Substitutions in a minibinder against an ester cyclase

The binder covers a surface of an Actinomycetota ester cyclase that is built largely from loops. An acidic loop lies beside a hydrophobic patch, formed partly by a helix near the target's C terminus, and the binder lays its first and third helices across both.

Target sequence: MSEENKALARRSWEAPDNLDIIDEVYAPDLVWHDPGQEIHGTEEAKQFIATYKSAFPDMSATVEDEIAEGDKVVTRWTLRGSHQGEIEEFGPPTGRQVEIKGISISRIEGGKIVEEWNSYDNLGVMQQLGLVPEK

Starting binder: SGHTKEESEDLIATAKKALILLRMLMNLAKNPGYPKEKFNRNLKEFKEGVERLAVLAEAISDEEAKRNLKEMLEVWKKFVAKFEEIKAKQ

All structures here are predicted, and the outcomes are computed from their interfaces rather than measured. Each variant is made from the running best, initially the starting binder, and compared with it. Substitutions always refer to the binder.

1. N68Y ranks far lower. In helix 3, N68 rests against target T94, whereas the tyrosine variant cannot be placed reliably on the target. The ring is perhaps too bulky for this site.

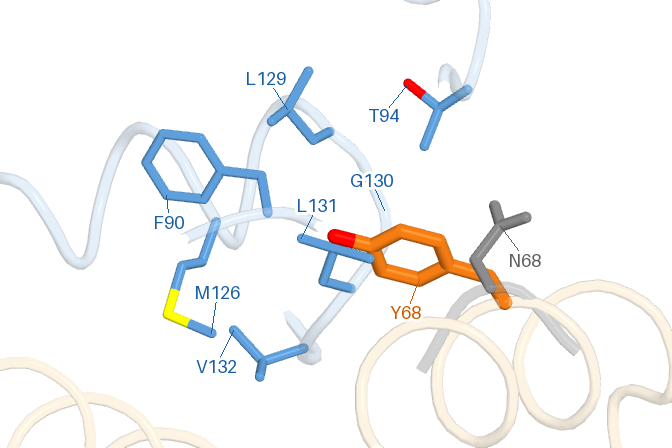
N68Y laid onto the earlier design's pose near target T94, G130 and L131, with the old side chain gray, the new one orange and target residues blue. In every panel, a dashed line is a polar contact in that particular model; the text follows the consensus of the predictions, so the two can differ.

2. L19N/W76L/F79T is expected to hurt greatly. Originally, L19 touches target E89, F90, N122 and M126, W76 hydrogen-bonds to the target backbone at E88 and E89, and F79 leans on target E88. The variant has no dependable binding geometry, plausibly because so much nonpolar surface is removed, though no single substitution can be blamed.

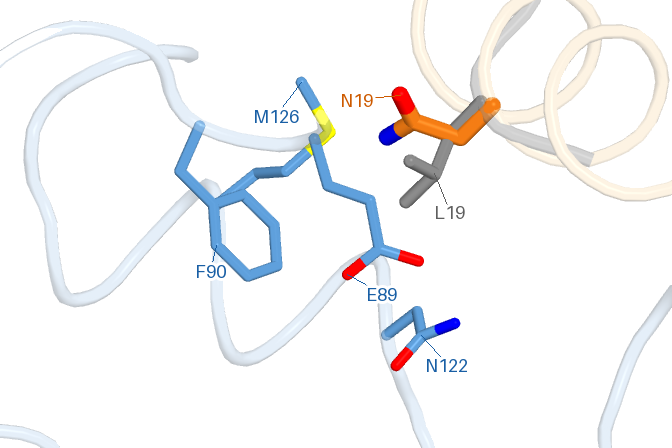
L19N laid onto the earlier design's pose, with target E89, F90, N122 and M126.

3. A65I ranks far higher and becomes the running best. The alanine in helix 3 only grazes target G130, while isoleucine lies against G130, V132 and P133, apparently filling space along the target's nonpolar tail. Binder L11 and I12 lose contact with target P133, but new hydrogen bonds link binder R23 to target N122 and binder N68 to the backbone of target G130.

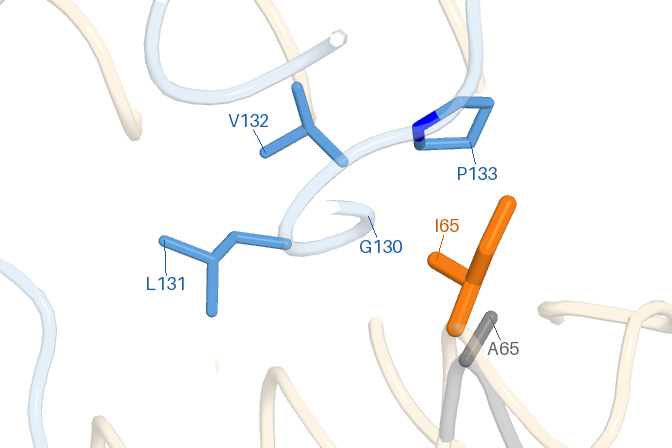
A65I beside target G130, L131, V132 and P133.

4. With L19V, the design ranks lower. This helix 1 position keeps target E89 and M126 but no longer reaches F90 or N122, and binder R23 loses its hydrogen bond to N122. Valine is still hydrophobic, so the leucine's length seems to matter.

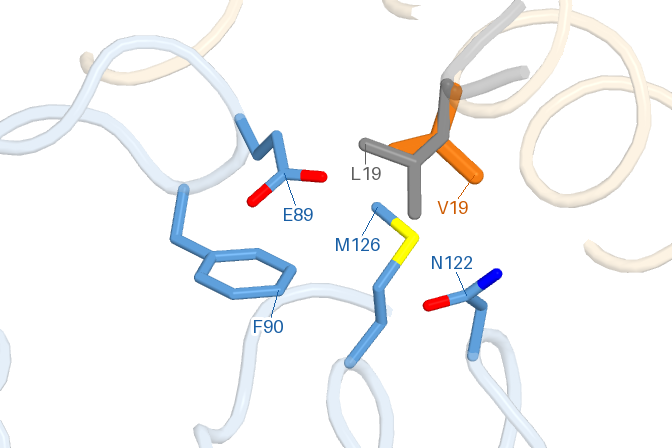
L19V among target E89, F90, N122 and M126.

5. A15V/R23A/M26Y ranks far lower. In the running best, A15 meets target M126 and binder M26 meets target E88, while R23 forms salt bridges with target D34 and E89 and hydrogen bonds with Y52, Y120, N122 and the P35 backbone. No convincing complex emerges for the variant. Losing the arginine is a likely cause, although the two enlarged side chains may contribute.

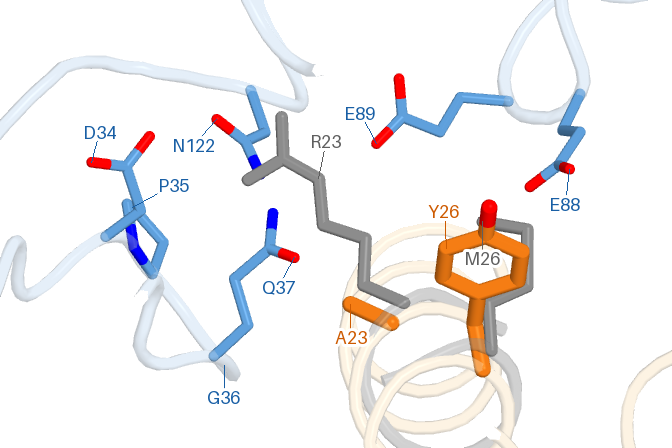
R23A and M26Y with target D34, P35, E88, E89 and N122.

6. R23M alone is expected to hurt severely. Methionine stays against target E89 but makes none of the arginine's salt bridges or hydrogen bonds. This acidic, polar site appears to need the charged tip, which a long neutral chain cannot supply.

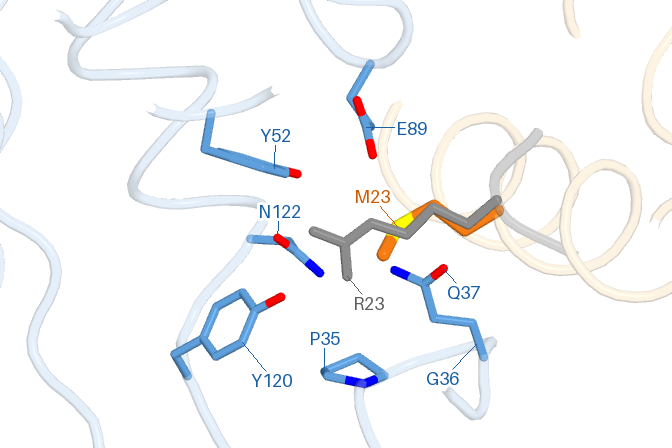
R23M near target Y52, E89, Y120 and N122.

7. F79K ranks higher and is carried forward. Lysine preserves the contact that phenylalanine makes from helix 3 to target E88 and adds a salt bridge to it. A positive charge presumably suits this acidic loop better than an aromatic ring does.

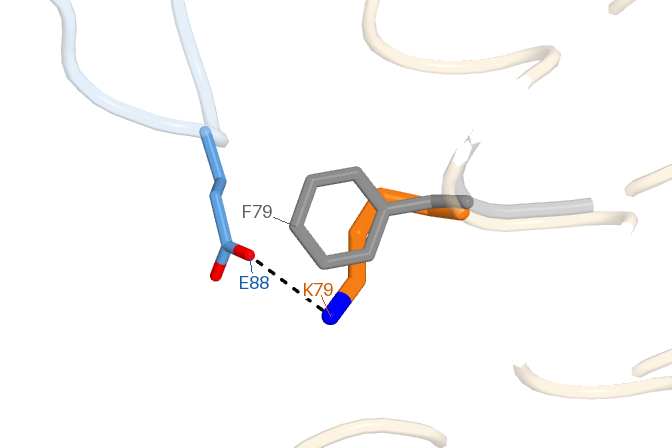
F79K beside target E88.

8. K5E leaves the ranking about the same and is not kept. Neither side chain has a persistent target contact from this early position in helix 1, which may be why reversing the charge matters so little.

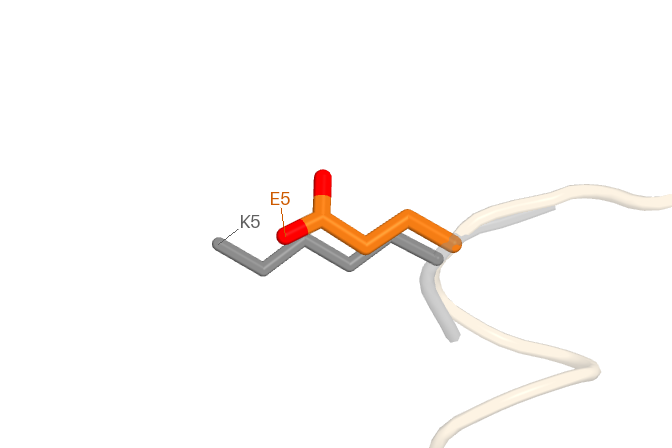
K5E, with no target residue close enough to be drawn.

9. E9D also makes no appreciable difference, so the running best stands. The helix 1 side chain shortens and keeps its charge, and neither form engages the target consistently.

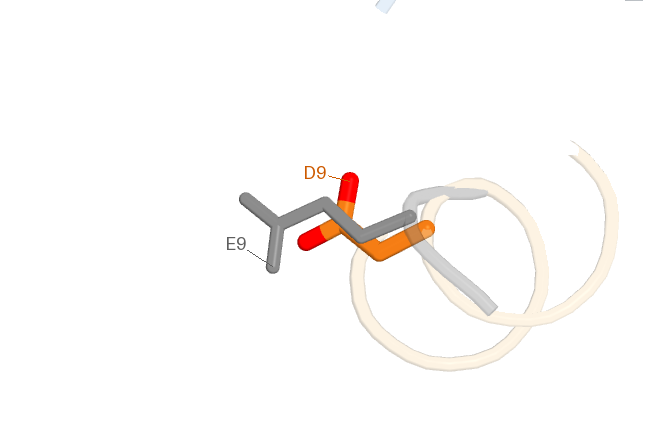
E9D, with no target residue near enough to show.

10. L11E/L19G/E64K ranks much lower. Glycine gives up the contacts of L19 apart from a faint touch on target M126, and K64 loses the salt bridge that E64 makes with target R96. Position 11 shifts from target V132 to P133, while binder A15 and M72 both leave target M126. A disrupted hydrophobic patch would fit the L19V result, but the charge changes may share the blame.

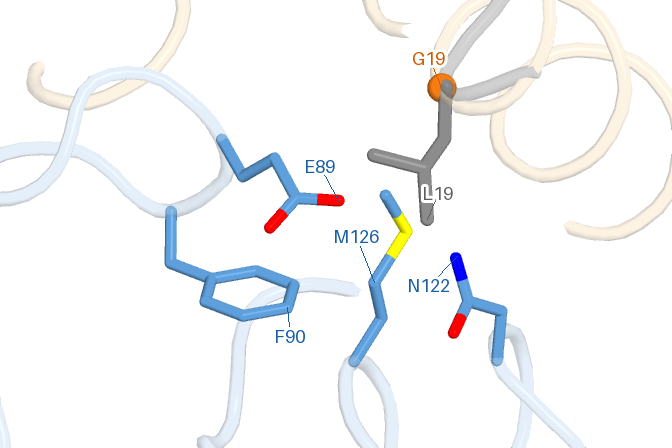
L19G with target E89, F90, N122 and M126.

11. H3I/R23F/M72W is expected to hurt a great deal. F23 lies against target G36, Q37 and E89 without any of the arginine's polar bonds, and loop position 3 loses a marginal contact with target P133. W72 gains a hydrogen bond to the backbone of target E89, yet binder A15 and L19 come away from target M126. Given R23M, the missing arginine could account for much of the drop.

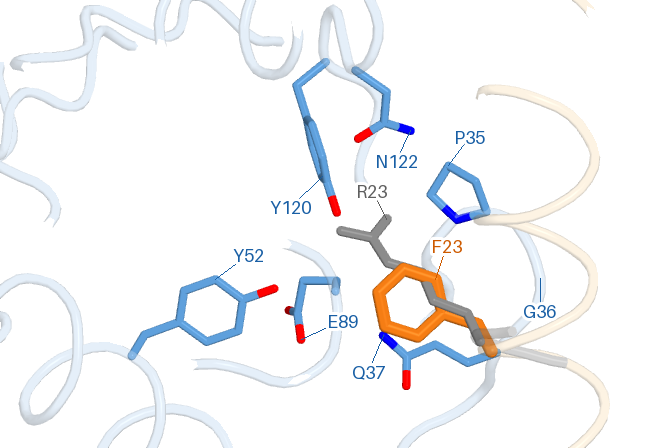
R23F near target G36, Q37, Y52, E89 and Y120.

12. M26K/N27Q/W76N ranks far lower. K26 gains a salt bridge with target E88, and Q27 retains the hydrogen bond to the backbone of target E38. N76, however, scarcely reaches target E88 and loses the tryptophan's hydrogen bonds to that loop. This looks like the main cost, although it is not tested alone.

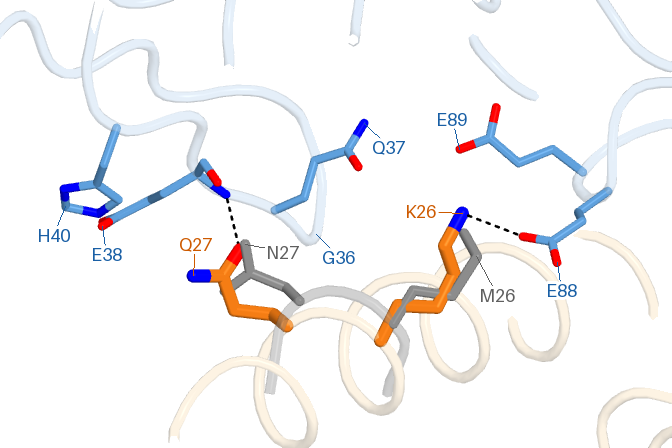
N27Q and M26K with target Q37, E38, E88 and E89.

13. E9D/I12E/K16E is expected to help, and all three substitutions enter the running best. Where I12 touches target L123 and V132, E12 keeps L123, hydrogen-bonds to Q127 and forms a salt bridge with K135. D9 pairs with the same lysine. Position 16, previously unengaged, now touches target L123, though it brings a like charge near target D121. The acidic pairing with K135 may explain the gain, but E9D alone is neutral and neither of the others is isolated.

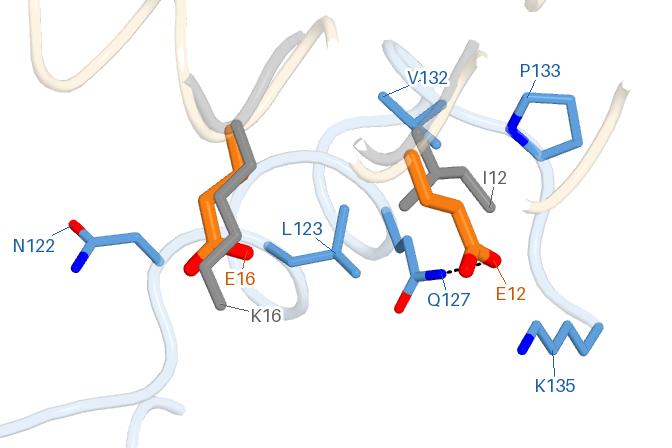
I12E and K16E near target L123, Q127, V132 and K135.

14. K5E, on this new background, ranks about level and is again left out. K5 now sits near the like charge of target K135. Glutamate removes that apparent repulsion but forms no lasting contact in its place.

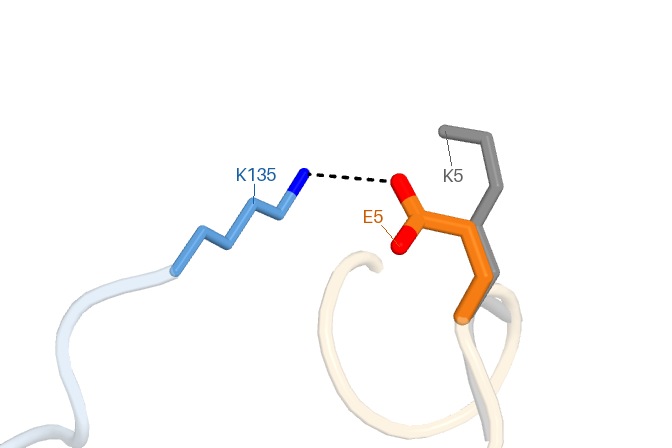
K5E and target K135.

15. I20M is expected neither to help nor to hurt, and isoleucine stays. Both side chains meet target P35 from helix 1. Methionine also reaches target N122, without evident benefit.

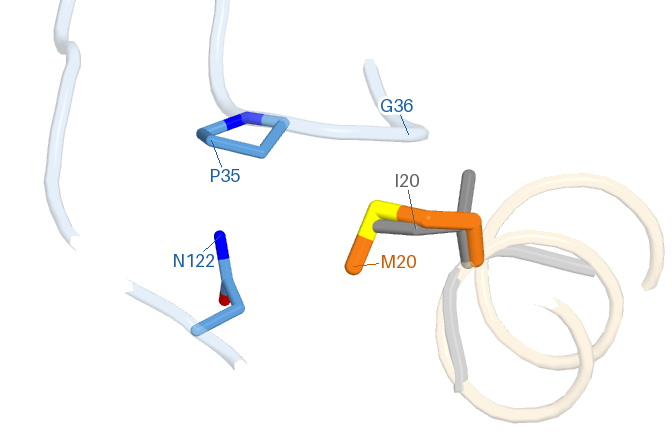
I20M beside target P35, G36 and N122.

16. E12L/I60Y/W76N ranks far lower. L12 makes nonpolar contacts with target L123, V132 and P133, but the salt bridges from binder positions 9 and 12 to target K135 disappear. Y60 loses the loop contact that I60 makes with target P133, and N76 has no stable hold on the acidic loop. Both variants containing W76N fare poorly, which implicates the tryptophan without proving its role.

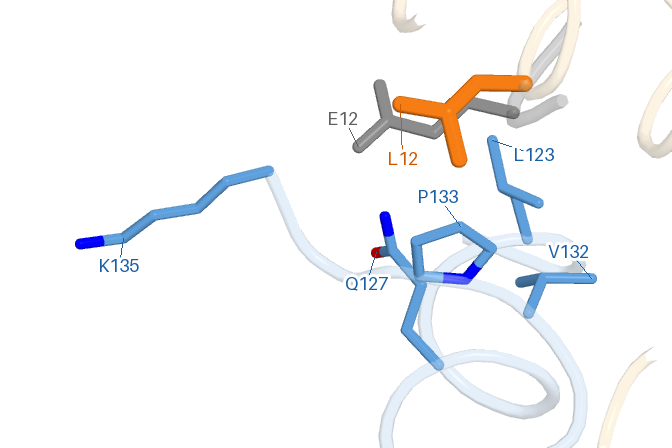
E12L with target L123, Q127, V132, P133 and K135.

17. For N68S the ranking is essentially unchanged, so N68 is retained. Serine only brushes target T94, G130 and L131 and lacks the hydrogen bond to the G130 backbone. Taken with N68Y, this suggests that the bond is dispensable and that room is limited.

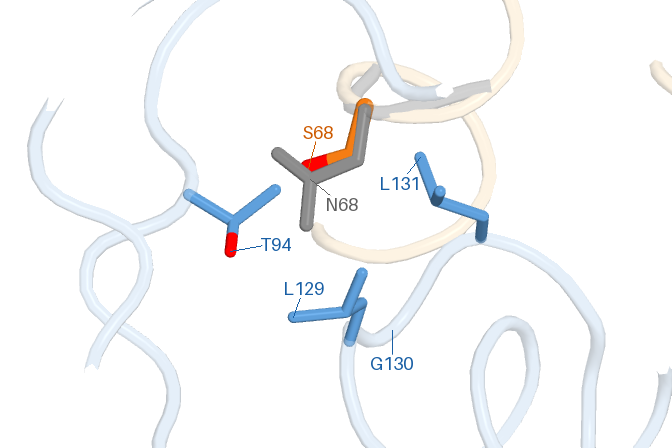
N68S near target T94, L129, G130 and L131.

18. N27S ranks about the same and is not adopted. Serine keeps the contact with target Q37 and drops the hydrogen bond to the backbone of target E38, which therefore seems to contribute little.

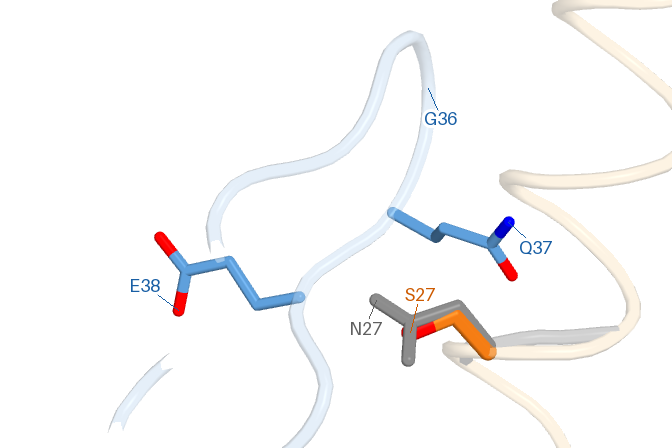
N27S beside target G36, Q37 and E38.

The best design overall is variant 13, which carries E9D/I12E/K16E/A65I/F79K. It ranks far higher than the start, and its interface is predicted with confidence.

Final binder: SGHTKEESDDLEATAEKALILLRMLMNLAKNPGYPKEKFNRNLKEFKEGVERLAVLAEAISDEEIKRNLKEMLEVWKKKVAKFEEIKAKQ

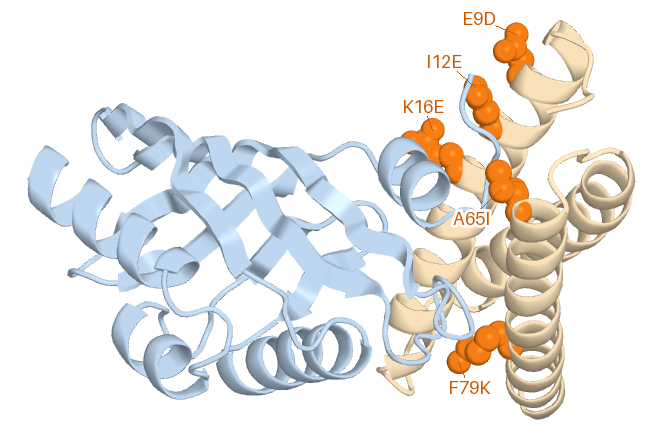
The whole final complex, with the target pale blue, the binder pale orange and side chains that differ from the start as orange spheres.

Against this target, the predictions favor a hydrophobic center flanked by complementary charges. Single substitutions give the firmest evidence. Binder position 23 wants arginine for the polar site around target E89 and N122, and position 19 wants the reach of leucine toward target F90 and M126. Position 65 favors a larger hydrophobic side chain, isoleucine over alanine, against target V132 and P133, and position 79 favors lysine opposite target E88.

Combined substitutions suggest, less firmly, keeping tryptophan at binder position 76 against the acidic loop and placing acidic residues at 9 and 12 near target K135. Binder positions 5, 20 and 27 tolerate the single changes tried, and 68 accepts serine. The changes to avoid, because they are predicted to weaken binding, are removing the arginine at 23, shortening the side chain at 19 and putting a bulky ring at 68.